Nanobody variants against a Sulfolobaceae hydrogenase expression/formation protein

Target, a hydrogenase expression/formation protein from Sulfolobaceae: MCWAVPAKVISIDSDVMATVDLGGNTFKKVAIGVENLNKGDYVMVHAGVIIAKLSKEEVIENIKFIADQIRETAEIEGEDPDKAVNEYMSIMSGVLKELEGESNGR

Starting binder, a 121-residue nanobody: QWQLVESGGGLVQAGGSLRLSCTASGFTGPIVLNGWYRQTAGNEREWVAFINIRGGTAYADSVEGRFTISRDNAKNTVYLQMNSLKPEDTAVYYCAALVKDPPVYIAQAYWGQGTPVTVSS

In silico complex, binder last:
Amino acid sequence: MCWAVPAKVISIDSDVMATVDLGGNTFKKVAIGVENLNKGDYVMVHAGVIIAKLSKEEVIENIKFIADQIRETAEIEGEDPDKAVNEYMSIMSGVLKELEGESNGR
Amino acid sequence: QWQLVESGGGLVQAGGSLRLSCTASGFTGPIVLNGWYRQTAGNEREWVAFINIRGGTAYADSVEGRFTISRDNAKNTVYLQMNSLKPEDTAVYYCAALVKDPPVYIAQAYWGQGTPVTVSS
Repeated sequence: MCWAVPAKVISIDSDVMATVDLGGNTFKKVAIGVENLNKGDYVMVHAGVIIAKLSKEEVIENIKFIADQIRETAEIEGEDPDKAVNEYMSIMSGVLKELEGESNGR
Repeated sequence: QWQLVESGGGLVQAGGSLRLSCTASGFTGPIVLNGWYRQTAGNEREWVAFINIRGGTAYADSVEGRFTISRDNAKNTVYLQMNSLKPEDTAVYYCAALVKDPPVYIAQAYWGQGTPVTVSS
């Protein structure tokens, strides 16, 4: 996989490393490539490195982009694209619900 | 045009040492993180070590205590000192630079062409 993916910062482990959730409690240790990172930030991760902080809108846009890439890959490989996309969206459902709550609430 | 030029790979006996070098040039923005990755045939590229602009370092569990990442700012060069090498360290090693290039918000990762390391038993 060569795509950058959205994630949520779970902890700042040192001045070099953080732990992020890629969705569905898939925790990974990643390097910090941005300044002023905080627990709870949404971020873009590429090749094990946080490369950007993301706004709520940017997280949603990136989830949609990744879902589109998953669909295209499944179609090329002769797999069921709807099943593949639904699995990804299920993994990301917690993130989407959290963002929806922040958008609707205070 | 940017360059990342790796050197120092080769064939070495188990228990031996190698020092990899990577010299950066031509980037339009500051390098905010340097790293080394490695890749074996049929597997995904995995990170090995990182060093940030403040000199903070991190290592993959499989190499901690044996490998040391360092940087010479005057030479714009990052090193990976690999000691107590094992056959499982055999891989192509890639230098990486994370650069904050204008006009983009996000940092971009740049990769060297890779330098092969073979550790014989």

The site was a largely hydrophobic surface of target strands and loops. In the starting model, binder Leu33 (CDR1) and Phe50 (CDR2) lay against target Val49, while CDR3 covered target Ile51 and Ala52. Framework residues Tyr37 and Trp111 met target Ala47, and framework Trp47 met target Met17. Numbering runs sequentially along each chain and follows no antibody scheme. All structures and binding effects were computed, and none was measured.

In the first step, Phe50→Leu/Ala58→Val yielded a binder predicted to grip the target less firmly than the starting design. Binder Phe50 had rested on target Ala31 and Val49, and Ala58, also in CDR2, on target Val16 and Met17. The variant could not be placed reliably, and the step did not separate the two mutations.

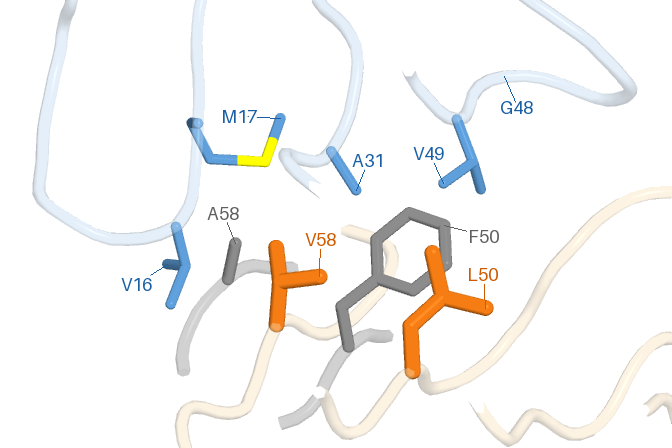
Phe50→Leu/Ala58→Val, with old side chains in gray, new ones in orange, and target Val16, Met17, Ala31 and Val49 in blue. Dashes in these pictures mark polar contacts in a single prediction; only those that persist from model to model count as bonds in the text.

Tyr105→Arg was then made in CDR3, and predicted binding improved greatly. The tyrosine had made no consistent contact, whereas arginine formed a hydrogen bond to the backbone of target Lys53 and a salt bridge with Glu58, on a target helix. Its long, positive side chain probably suited this acidic spot. The variant became the current lead.

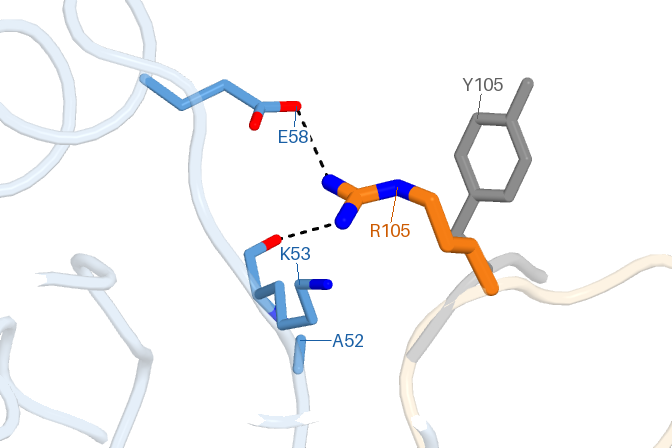
Tyr105→Arg with target Ala52, Lys53 and Glu58.

Leu33→Val, in CDR1, was flagged in the predictions as probably far looser than the current lead. Leucine had contacted target Val49, and with valine no dependable binding arrangement emerged. The shorter, β-branched side chain may have been unable to reach that hydrophobic surface.

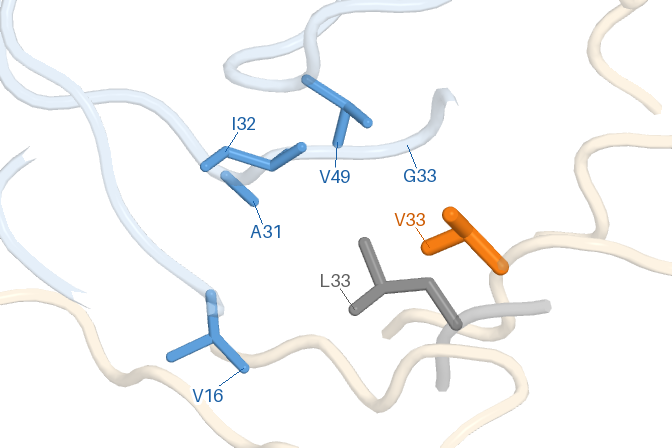
Leu33→Val with target Ala31, Ile32, Gly33 and Val49.

Phe50→Leu, this time alone, gave a binder expected to hold far less firmly than the current lead. Leucine kept the contact with target Ala31 but lost Val49, suggesting that the flat phenyl ring was needed to span both.

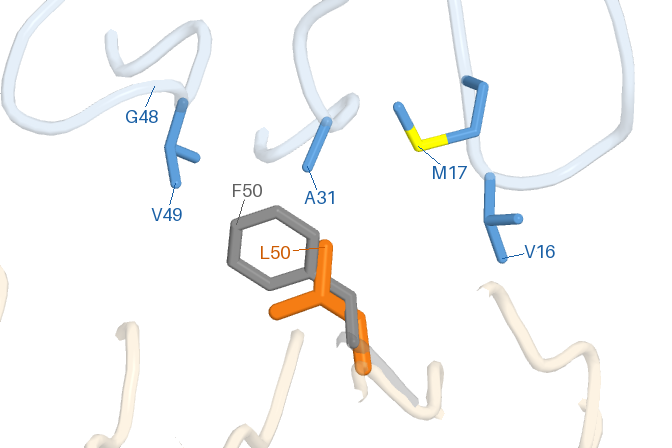
Phe50→Leu with target Ala31, Gly48 and Val49.

The next step introduced Ile53→Thr/Ala107→Leu, and computed binding improved. Binder position 53, in CDR2, had no lasting contact before or after. In CDR3, Leu107 retained alanine's packing and backbone hydrogen bond with target Ile51 and also reached Gly33 and Val34, while binder Leu98 lost target Gly33. The added packing may have helped, but neither mutation was isolated here. Both were carried forward.

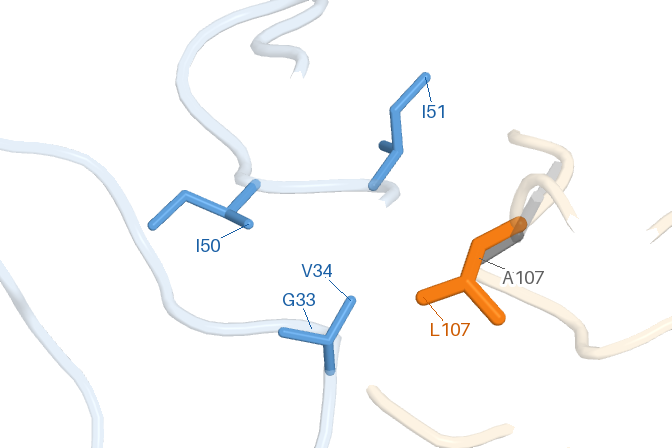
Ala107→Leu with target Gly33, Val34, Ile50 and Ile51.

Phe50→Tyr/Thr57→Trp, in CDR2, was predicted to bind far more loosely than the current lead. Binder Phe50 had covered target Ala31 and Val49, and Thr57 had only grazed target Val16. The variant had no trustworthy placement, so a buried hydroxyl and an oversized indole both remained possible causes.

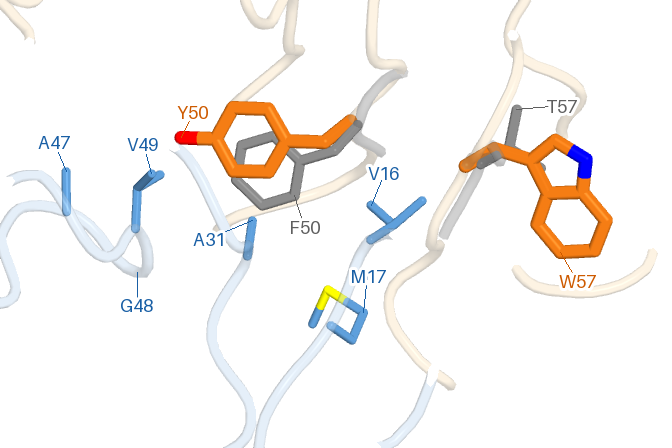
Phe50→Tyr/Thr57→Trp, overlaid on the earlier design's pose, with target Val16, Ala31 and Val49.

Asn52→Val/Ala58→Ser produced a much weaker modelled grip than the current lead's. In CDR2, Asn52 had hydrogen-bonded to target Asp15, and Ala58 had lain against target Val16 and Met17. The binder now sat differently, with Val52 against target Gly33 and Ile51, and Ser58 skimming target Ala47 and Val49. Losing either the polar anchor or the small nonpolar contact could have caused the shift.

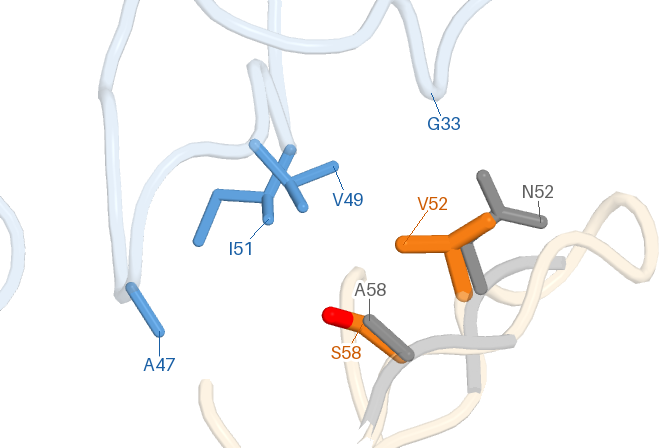
Asn52→Val/Ala58→Ser, with the old binder overlaid on the new pose, beside target Gly33, Ala47, Val49 and Ile51.

Ala109→Leu was made in CDR3, and the predicted outcome was an improvement. Alanine had scarcely reached target His46, whereas leucine settled against it, and binder Leu98 regained target Gly33. The larger nonpolar side chain probably filled space beside the histidine ring. This variant became the current lead.

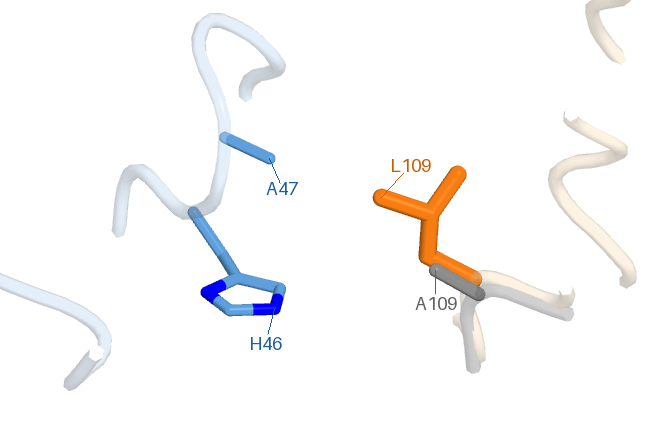
Ala109→Leu with target His46 and Ala47.

Arg105→Glu/Ile106→Trp, in CDR3, was probably indistinguishable from the current lead in predicted binding. Glutamate lost arginine's bonds to target Lys53 and Glu58. Tryptophan kept isoleucine's contacts with target Met44, Ile51 and Ala52 and added Leu54, while binder Leu98 gained target Val49. Extra hydrophobic burial may have offset the lost polar bonds, though neither mutation was tested alone. Neither was kept.

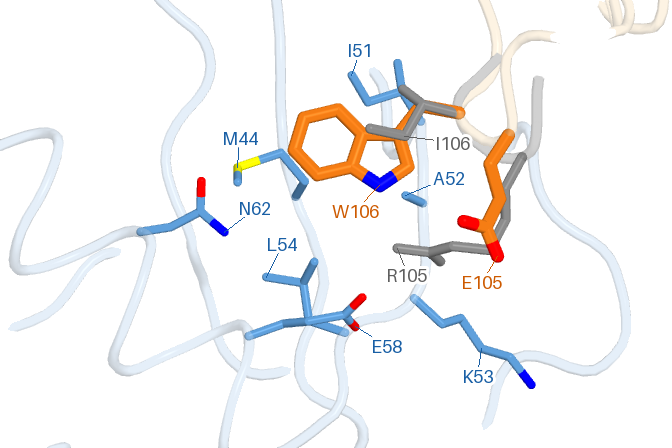
Arg105→Glu/Ile106→Trp with target Met44, Ile51, Lys53, Leu54 and Glu58.

Leu107→Gly yielded a binder expected to grip about as firmly as the current lead. Side-chain contacts with target Gly33, Val34 and Ile51 disappeared, and binder Ile106 lost target Met44, but the backbone hydrogen bond to target Ile51 survived. The leucine side chain thus appeared dispensable in this background, although the lead retained it.

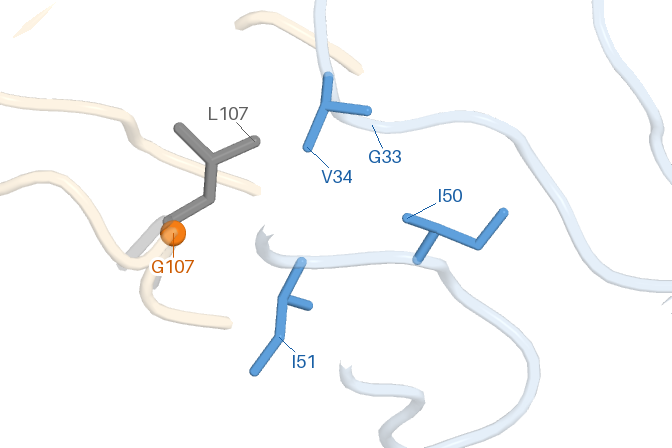
Leu107→Gly with target Gly33, Val34, Ile50 and Ile51.

When Arg54→Gly/Leu107→Gly was introduced, computed binding was essentially unchanged. In addition to the losses of the previous step, CDR2 gave up the Arg54 salt bridge and an Asn52 hydrogen bond, both to target Asp15. The contacts did not explain why so much could be spared.

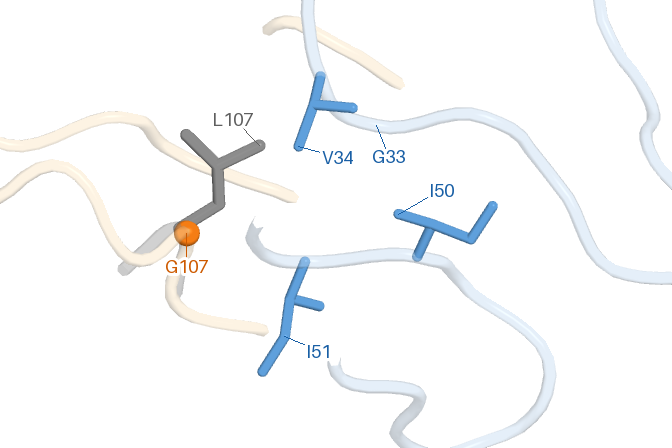
Leu107→Gly from the paired mutation, with target Gly33, Val34 and Ile51.

Arg54→Gly alone was flagged as probably level with the current lead in predicted affinity. The same bonds to target Asp15 were lost, and binder Leu107 drew away from target Gly33 and Val34. The salt bridge may have contributed little, as is common when water competes for both charges. Arg54 stayed in the lead.

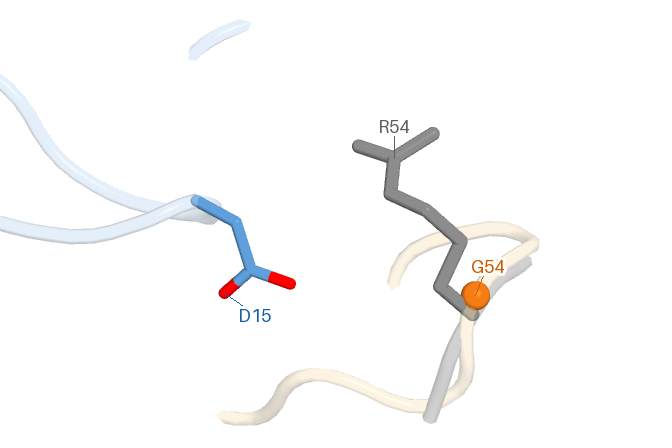
Arg54→Gly with target Asp15.

Val32→Tyr/Phe50→Trp gave a binder predicted to hold far less firmly than the current lead. Val32, in CDR1, had only brushed target Gly33, while Phe50 had bridged target Ala31 and Val49. No reliable complex was obtained. Crowding by either larger ring was plausible but could not be assigned to one.

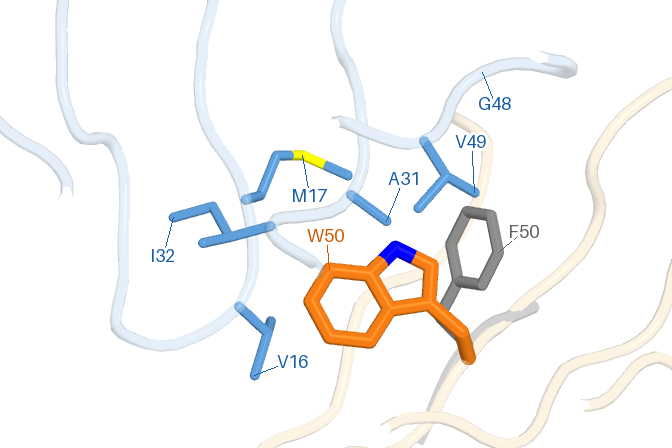
Phe50→Trp with target Ala31, Ile32 and Val49.

Asn52→Tyr was made next, and modelled binding declined steeply. Asparagine's hydrogen bonds to target Asp15 gave way to packing against target Val16 and Ile32 and hydrogen bonds to their backbones. Elsewhere, binder Leu33, Arg54 and Leu107 lost target Val49, Asp15 and Gly33, respectively. Accommodating the bulky ring apparently cost more than its new contacts returned.

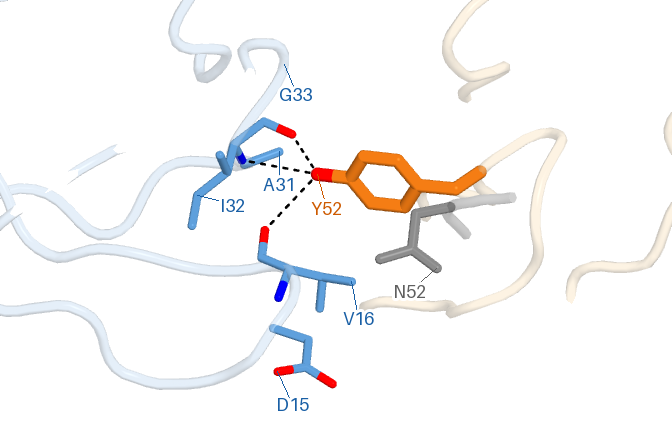
Asn52→Tyr with target Asp15, Val16, Ile32 and Gly33.

Arg105→Lys was predicted to be nearly indistinguishable from the current lead, which kept arginine. Lysine reproduced both the hydrogen bond to the backbone of target Lys53 and the salt bridge with Glu58. Reach and positive charge therefore seemed to matter more than the guanidinium group itself.

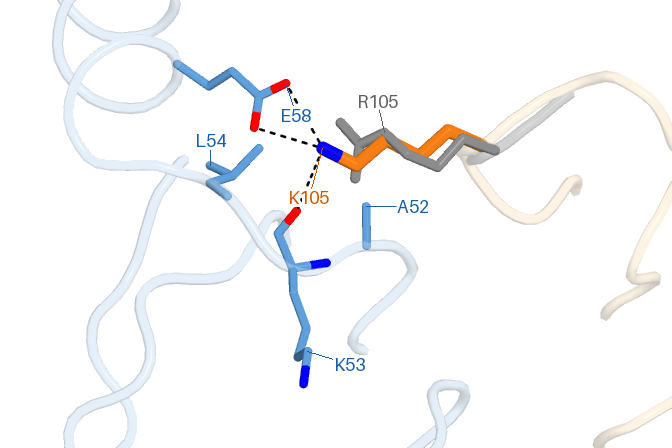
Arg105→Lys with target Lys53, Leu54 and Glu58.

Arg54→Lys yielded a computed grip about as firm as the current lead's and was not adopted. Despite its charge, lysine replaced the salt bridge to target Asp15 with only a glancing contact, and binder Asn52 lost a hydrogen bond to that residue. This again suggested a minor role for the bridge.

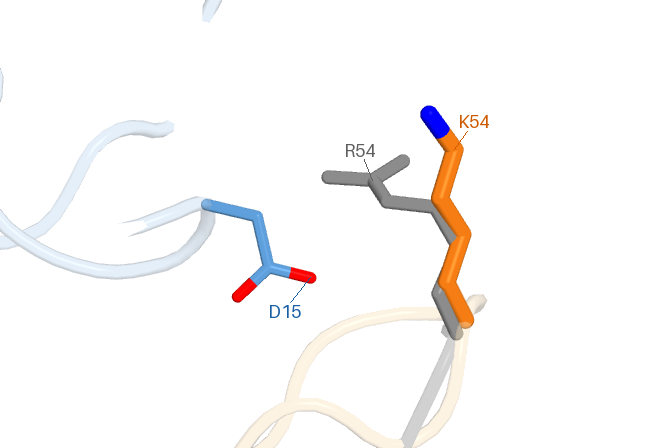
Arg54→Lys with target Asp15.

Gly56→Val was made in CDR2, with no appreciable change in predicted binding. Glycine had hardly met target Asp15 and Val16, whereas valine nestled against both. The contacts alone did not explain the lack of benefit, and the mutation was not retained.

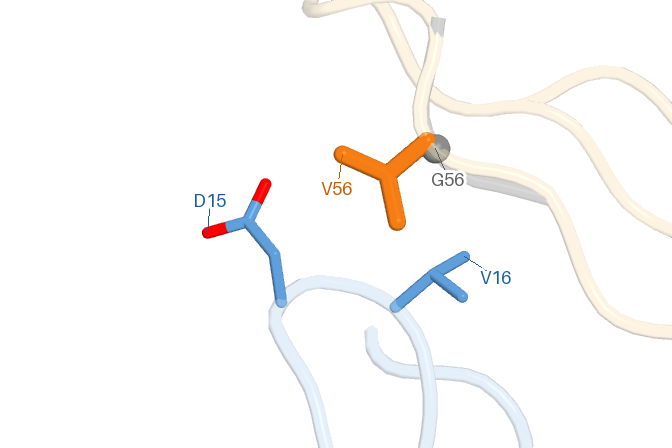
Gly56→Val with target Asp15 and Val16.

The best design overall carried Ile53→Thr/Tyr105→Arg/Ala107→Leu/Ala109→Leu. Its interface was modelled with confidence, and it was predicted to bind far better than the start.

Final sequence: QWQLVESGGGLVQAGGSLRLSCTASGFTGPIVLNGWYRQTAGNEREWVAFINTRGGTAYADSVEGRFTISRDNAKNTVYLQMNSLKPEDTAVYYCAALVKDPPVRILQLYWGQGTPVTVSS

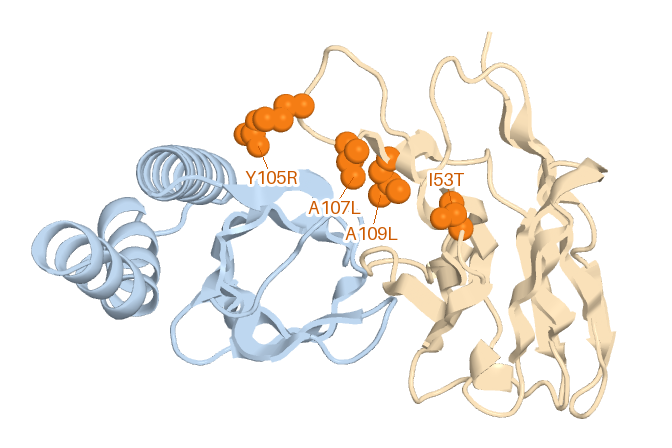
The final complex, with the target in pale blue, the binder in pale orange, and side chains that differ from the start as orange spheres.

In CDR3, the predictions favored a long, positive side chain, arginine or lysine, at binder position 105 to reach target Lys53 and Glu58. Glutamate was tolerated there in its only test, alongside Trp106. They also favored leucine over alanine at 109, against target His46. Position 107 kept its backbone bond to target Ile51 as alanine, leucine or glycine, and its side chain appeared to matter little in the best design, as did the substitutions at 54 and 56.

In CDR1 and CDR2, the predictions favored a close fit: aliphatic Leu33 against target Val49, aromatic Phe50 across target Ala31 and Val49, and small, polar Asn52 beside target Asp15. These binder residues appeared to carry the core of the interface. The predictions argued against shortening Leu33, replacing Phe50 with leucine, or putting a bulky ring at 52. Tyrosine or tryptophan at 50 and valine at 52 also looked best avoided, although that evidence came only from paired mutations.